User: What surface does this minibinder cover on its target, a DUF1488 family protein from Bordetella?

Target: MFDETARFSPNPKGVAFAFDDRGGDPCVGWVSVDALAELMGKDLSQSEALAAYEKHFCRIHAIVERKISVSQGSRVFVEDLFGA

Starting binder: QVLLNEKGEPATDEDLIEIIKKLGKERKAPEKILKKILKALLKFGPGEYSNPEDVAIHFDIYLPVFLSQ

Predicted complex (target, then binder):
Amino acid sequence: MFDETARFSPNPKGVAFAFDDRGGDPCVGWVSVDALAELMGKDLSQSEALAAYEKHFCRIHAIVERKISVSQGSRVFVEDLFGA
Amino acid sequence: QVLLNEKGEPATDEDLIEIIKKLGKERKAPEKILKKILKALLKFGPGEYSNPEDVAIHFDIYLPVFLSQ
């Protein structure tokens, strides 16, 4: 899904993006390049990381919403792809 | 890899607020919008950010979002 809010964040390497929480309030999330690389099965350039984020938009947003609901922040790391 | 203050210690809420206010001045954010951004960034606390560049990137995503409301 195209997301005009998404931006590469270089240190640490990730993609930052806007979303609305369950109450409709604007939030910013972030997913690591390492997590995106895990989803794609390969190392990613900056442009490939942005494309990978858009490809996996729904899964990344679901993880962020889950983490916020349990007060674990708004960042998605590799370990978050595995559900615990 | 957490936001550090000038002493090299983990940033406090007060340290984070100072960074956000400086960004607000530099970005010429309207006062009403700056208050919304402050509330949003402080929701997760200074431990959510790795460095001041992270804070700036978050700020710069929030700014057009709140301006469009």

Expert: It covers a patch of strands and adjoining loops, including target Ala16 through Ala18 and Pro26 through Val28. The binder's third helix lies across the strands, with its second helix and a loop alongside. All structures and binding outcomes here are computed from models, with nothing measured. Each design is built on and compared with the best so far, the incumbent.

User: In the binder's third helix, Val65 rests against target Pro26. What does Val65 to Ala do?

Expert: It is predicted to destabilize the complex greatly, and no reliable pose emerges. Alanine lacks two of valine's carbons, so it may be too short to cover the proline ring.

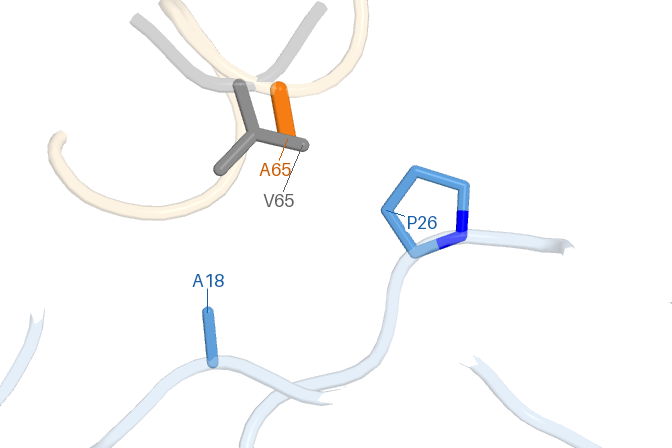
Binder Val65 to Ala near target Ala18 and Pro26, with the old side chain gray, the new one orange and target residues blue. Here and below, any dashes link polar atoms that lie close in one sampled model; some don't hold up in repeat predictions, and the text doesn't count them.

User: Binder Phe66 also lies on target Pro26. How about Phe66 to Ile?

Expert: That design scores far below the incumbent. Isoleucine only grazes the proline. The binder's second helix gains contacts with target Pro26 and Cys27, but packing is lost at binder Glu48, Ile61 and Val65. The broad aromatic ring probably helps seat the interface.

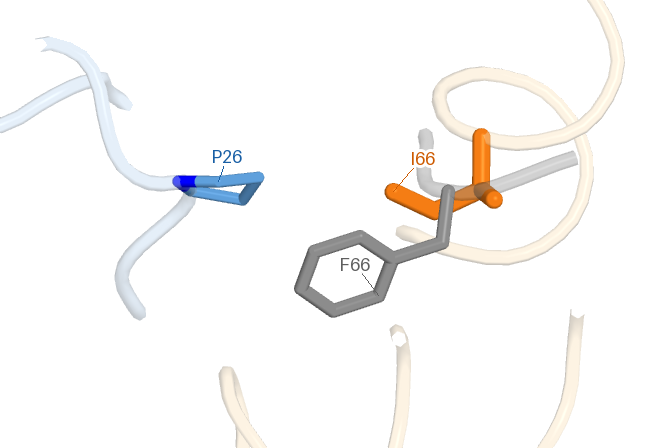
Binder Phe66 to Ile beside target Pro26.

User: Binder Ile61 touches target Arg7, Ala16, Phe17, Ala18 and Val28. What happens with Ile61 to Glu?

Expert: The substitution is computed to be strongly unfavorable, leaving the binder's placement uncertain. Burying a carboxylate on this largely nonpolar patch likely costs more than the nearby arginine can repay.

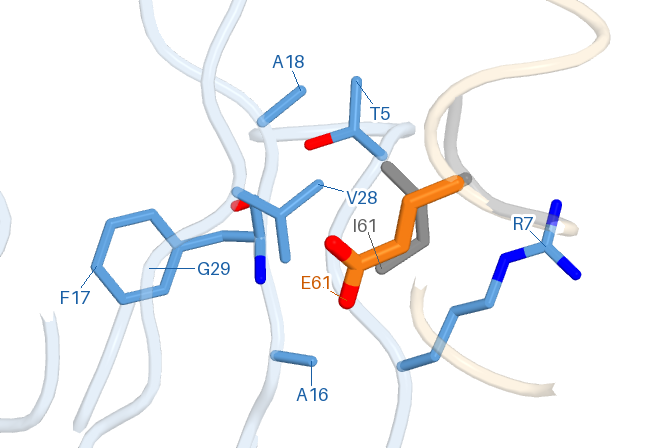
Binder Ile61 to Glu, overlaid on the earlier pose, with target Thr5, Arg7, Ala16, Phe17, Ala18, Val28 and Gly29.

User: And Ser50 to Asp, where the binder's loop meets target Pro12?

Expert: It scores far below the incumbent, with no dependable pose. Aspartate is larger and charged, and may fit poorly against a proline that offers it no polar partner.

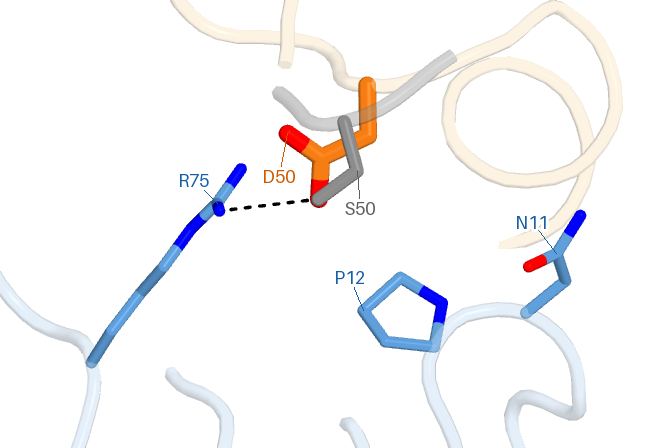
Binder Ser50 to Asp near target Asn11, Pro12 and Arg75.

User: Lys43, in the binder's second helix, forms a salt bridge with target Asp21. What about Lys43 to Tyr?

Expert: A large destabilization is predicted, and the binder cannot be placed with confidence. Losing the positive charge, adding a bulky ring, or both could be responsible.

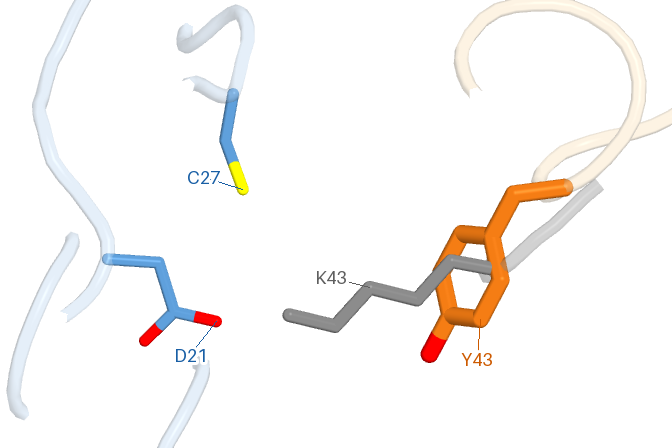
Binder Lys43 to Tyr near target Asp21 and Cys27.

User: The binder's first residue just brushes target Pro12. How does Gln1 to Met fare?

Expert: It is computed to be very unfavorable. No trustworthy pose results, and the faint original contact does not explain so large an effect.

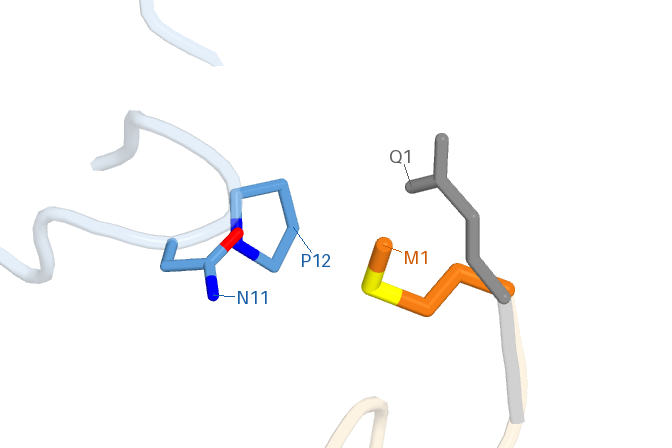
Binder Gln1 to Met near target Asn11 and Pro12.

User: Phe44, in the binder's second helix, sits against target Ile68 and Ser74. What follows from Phe44 to Gln?

Expert: This is predicted to stabilize the complex, and the design becomes the incumbent. Gln44 only skims target Val28, while binder Ile57 gains packing on target Arg7. Binder Lys43 loses its salt bridge, and binder Glu48 its hydrogen bonds to target Ser74. Removing the ring may let the binder settle differently on the strands, though the contacts alone do not account for the gain.

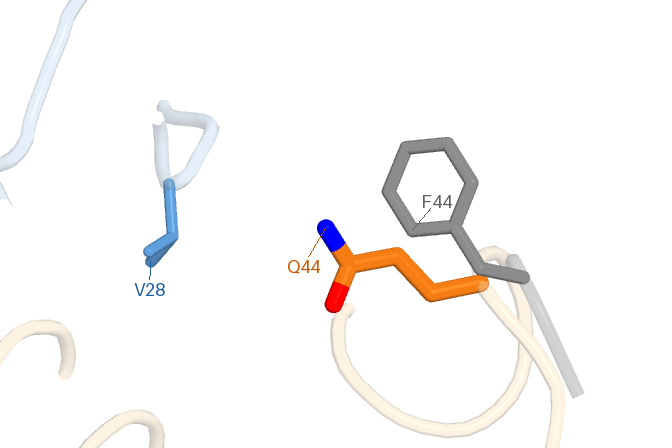
Binder Phe44 to Gln near target Val28, with the old binder overlaid on the new pose.

User: Tyr62, in the binder's third helix, spans target Pro26, Cys27 and Val28. What does Tyr62 to Glu give?

Expert: A design that scores far below the incumbent and has no well-defined pose. A charged side chain presumably cannot replace the ring's wide contact with this nonpolar stretch.

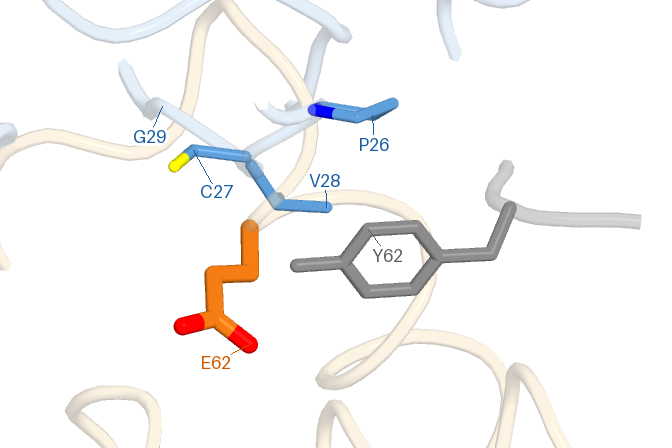
Binder Tyr62 to Glu, overlaid on the earlier pose, with target Pro26, Cys27, Val28 and Gly29.

User: In the same helix, Asp54 lightly touches target Ser9 and Asn11, and Ile57 leans on target Arg7 and Ser9. What about Asp54 to Ser with Ile57 to Lys?

Expert: Together they are predicted to destabilize the complex severely, and the pose is unresolved. Lysine might be repelled by target Arg7, but the two effects cannot be separated.

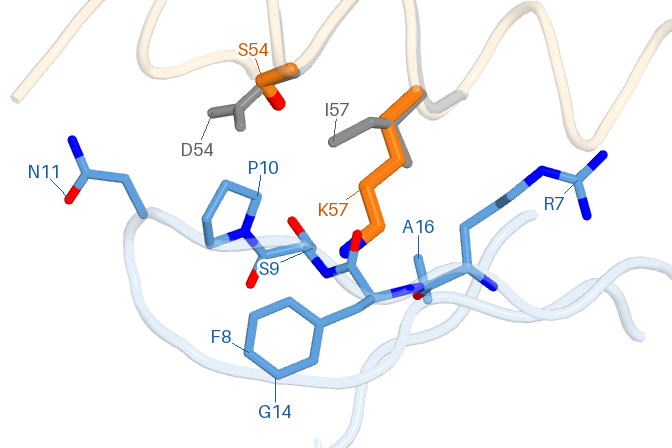
Binder Asp54 to Ser and Ile57 to Lys, overlaid on the earlier pose, with target residues including Arg7, Ser9 and Asn11.

User: Binder Pro64 and Ser68, further along that helix, make no steady target contact. What happens with Pro64 to Tyr plus Ser68 to Asn?

Expert: The pair is computed to be favorable, and both join Gln44 in the incumbent. Tyr64 lies against target Glu4 and Thr5 and hydrogen bonds to Glu4, while Asn68 makes no lasting contact. Binder Lys43 regains its bridge to target Asp21, and binder Ile57 loses its packing on target Arg7. Tyrosine plausibly helps by widening the interface, and removing proline may steady the helix, but neither substitution is assessed alone.

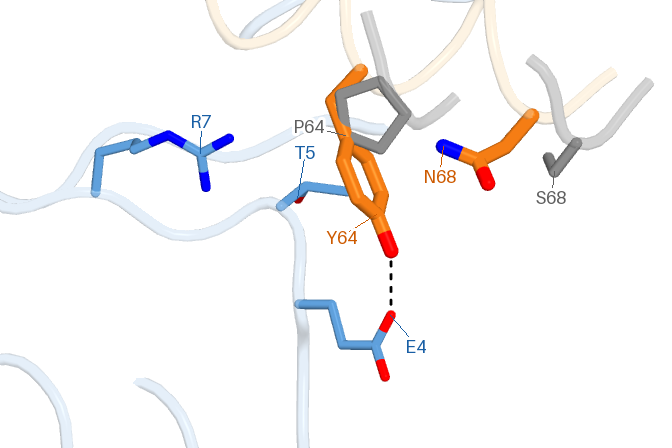
Binder Pro64 to Tyr and Ser68 to Asn, with target Glu4, Thr5 and Arg7.

User: Binder Ile57 now rests on target Ser9. How does Ile57 to Trp compare?

Expert: It scores far below the incumbent. No convincing pose is found, which suggests that the indole is too bulky for the space between helix and strands.

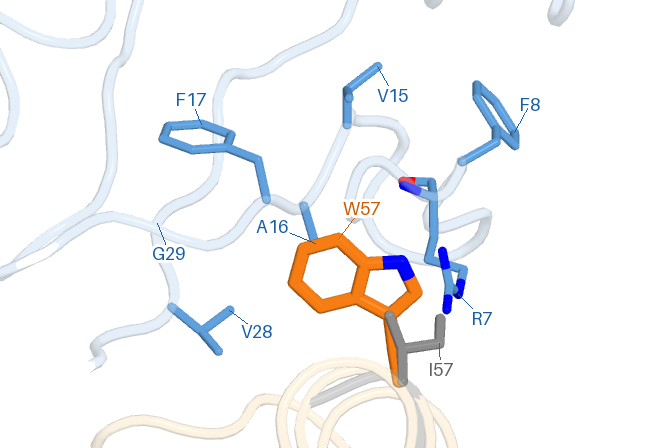
Binder Ile57 to Trp, overlaid on the earlier pose, with target residues including Arg7, Phe8, Ala16 and Val28.

User: Binder Ser50 now grazes target Pro12 and Arg75, and Asp60 in the third helix grazes target Arg7. What about Ser50 to Asp with Asp60 to Tyr?

Expert: The combination is computed to be highly unfavorable, without a reliable placement. Ser50 to Asp has a similar effect alone in the starting binder, so it may be the cause here, leaving the tyrosine's role unknown.

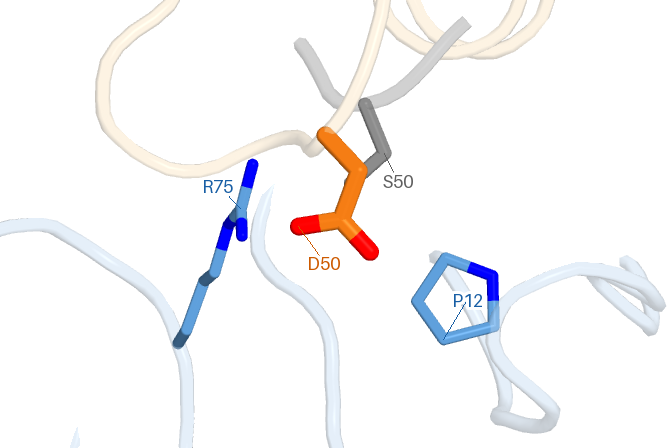
Binder Ser50 to Asp, overlaid on the earlier pose, with target Pro12 and Arg75.

User: Binder Asp54 just reaches target Ser9, and binder Tyr62 still covers target Pro26 through Val28. What do Asp54 to Asn and Tyr62 to Trp do together?

Expert: They are predicted to destabilize the complex. Trp62 covers the same residues, Asn54 hydrogen bonds to the backbone of target Asn11, and binder Ile57 regains target Arg7. However, binder Val65 and Phe66 come off target Pro26, and binder Lys43 loses its salt bridge. The larger ring may lift its neighbors away, although the lost charge at position 54 could also matter.

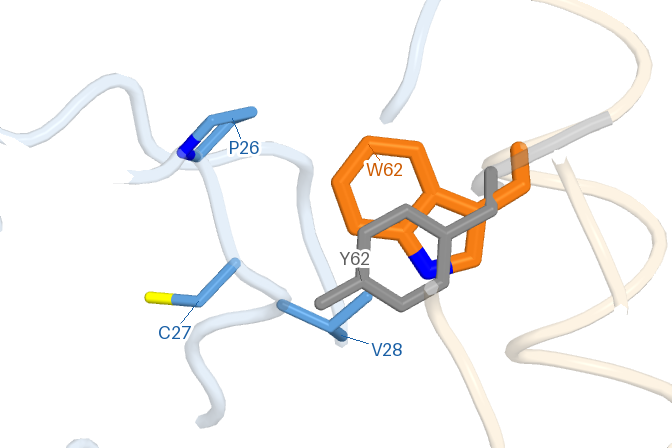
Binder Tyr62 to Trp with target Pro26, Cys27 and Val28.

User: Starting from that same faint contact with target Ser9, what does binder Asp54 to Glu do?

Expert: This design scores above the incumbent and replaces it. Glu54 forms a salt bridge with target Arg75, and binder Ile57 again meets target Arg7. The extra methylene probably brings the carboxylate within reach of Arg75.

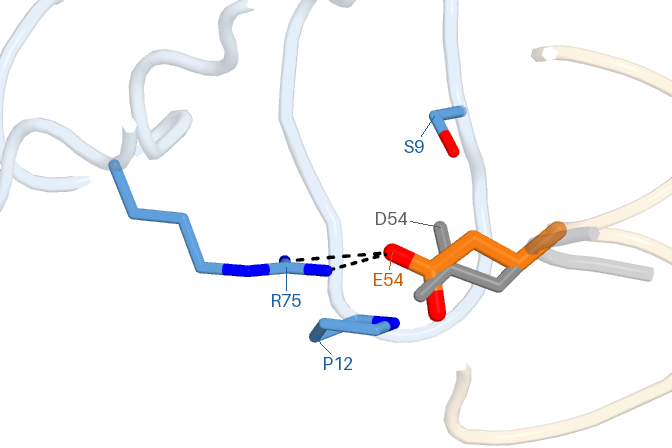
Binder Asp54 to Glu with target Ser9, Pro12 and Arg75.

User: Next door, binder Glu53 lies against target Pro10. What about Glu53 to Asp?

Expert: It scores about level with the incumbent, so Glu53 stays. The shorter aspartate has no steady target contact, suggesting that touching this proline contributes little.

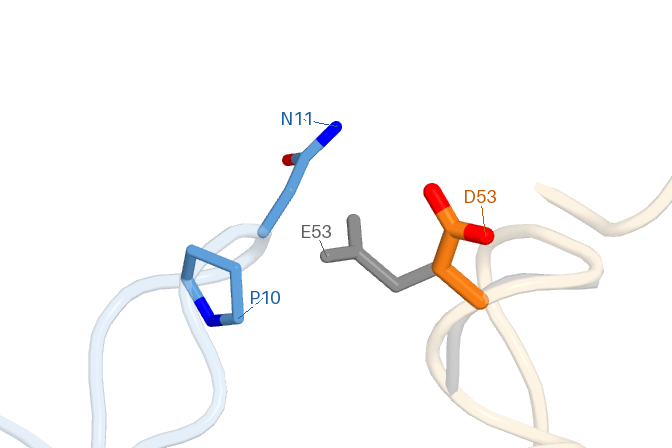
Binder Glu53 to Asp near target Pro10 and Asn11.

User: In the incumbent, binder Lys43 only brushes target Asp21. How does Lys43 to Arg fare?

Expert: The substitution is computed to be roughly neutral and is not kept. Arginine makes glancing contact with target Asp21 and Asp25. Either positive side chain seems to suit this acidic edge.

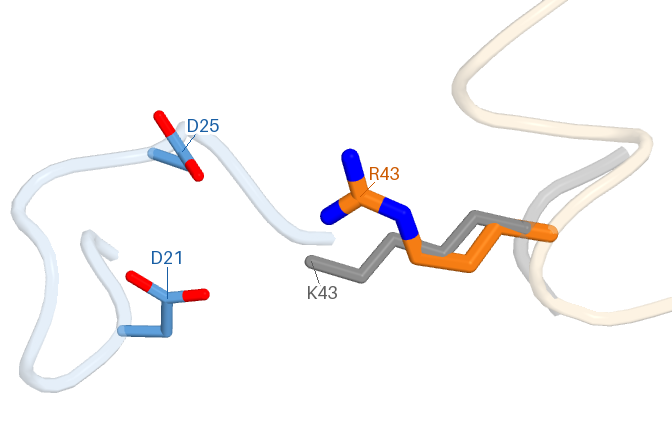
Binder Lys43 to Arg near target Asp21 and Asp25.

User: Binder Glu54 pairs with target Arg75. What happens with Glu54 to Ile?

Expert: It is predicted to destabilize the complex sharply. Isoleucine makes no steady contact, the pose shifts, and binder Glu48 loses both its salt bridge and its backbone hydrogen bond to Arg75. The two glutamates may cooperate in holding that arginine.

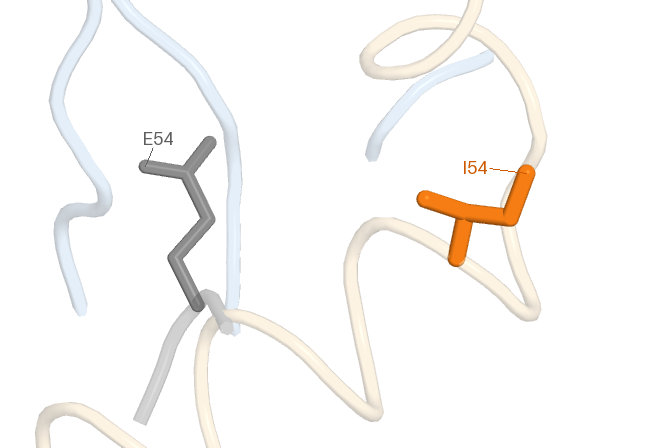
Binder Glu54 to Ile, with the old binder overlaid on the new pose and no target residue close enough to draw.

User: Binder Gln1 now skims target Asn11, and binder Glu53 still meets target Pro10. What about Gln1 to Tyr with Glu53 to Leu?

Expert: That design scores below the incumbent. Leu53 keeps the proline contact, and Tyr1 has no steady partner on the target. These small differences do not explain the drop or show which substitution causes it.

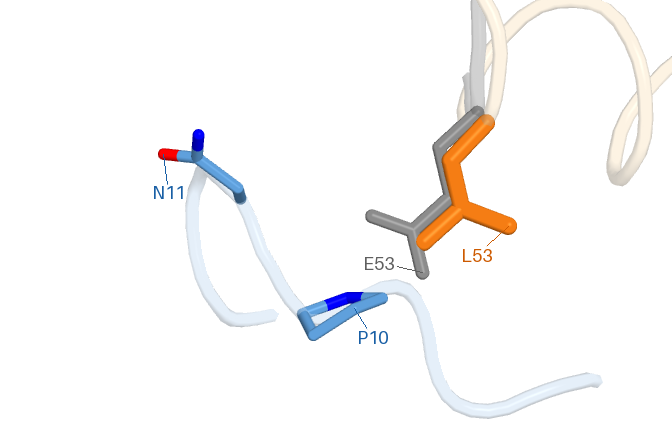
Binder Glu53 to Leu near target Pro10 and Asn11.

User: Binder Ile61 remains on target Arg7, Ala16, Phe17, Ala18 and Val28. What does Ile61 to Tyr do?

Expert: It is computed to be strongly unfavorable, and no credible pose remains. Given the similar result with glutamate, this site appears to need a side chain that is both compact and nonpolar.

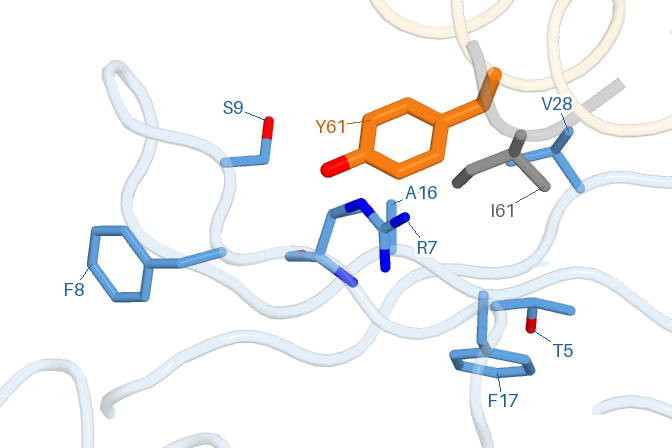
Binder Ile61 to Tyr with target residues including Arg7, Ala16, Phe17 and Val28.

User: Which design is best overall?

Expert: The incumbent carrying Phe44 to Gln, Asp54 to Glu, Pro64 to Tyr and Ser68 to Asn. It scores far above the starting binder, and its interface is predicted with confidence.

Final binder: QVLLNEKGEPATDEDLIEIIKKLGKERKAPEKILKKILKALLKQGPGEYSNPEEVAIHFDIYLYVFLNQ

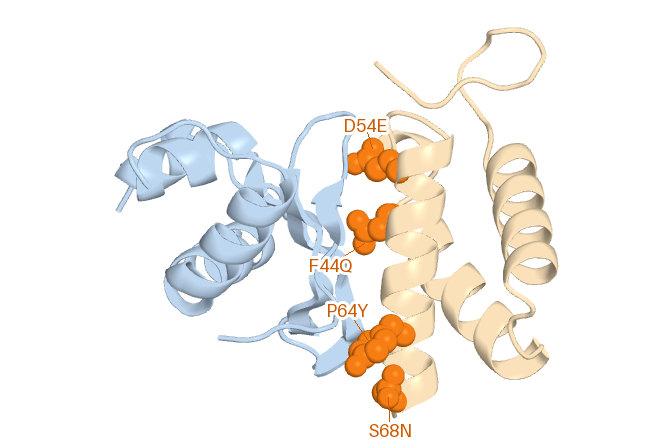
The final complex, with the target pale blue, the binder pale orange and side chains that differ from the start as orange spheres.

User: What does this target want from a binder?

Expert: The predictions favor a helix with a closely fitted nonpolar face on the strands. Binder Ile61 sits at the center, over target Ala16 through Ala18 and Val28, supported by binder Ile57 on target Arg7 and Ser9 and binder His58 on target Val28. Binder Tyr62, Val65 and Phe66 supply two rings and a branched side chain around target Pro26.

At the rim, they favor polar partners: binder Glu48 and Glu54 for target Arg75, and binder Asn51 for the backbone of target Asn11. Binder Tyr64, introduced together with Asn68, extends coverage to target Glu4 and Thr5. Elsewhere on the binder, glutamine is preferred to phenylalanine at 44, lysine or arginine serves at 43, and either acid serves at 53.

The models argue against placing glutamate at binder positions 61 or 62, crowding 57 or 61 with large rings, and trimming 65 or 66. They also disfavor aspartate at 50, tyrosine at 43, isoleucine at 54 and, for unclear reasons, methionine at 1.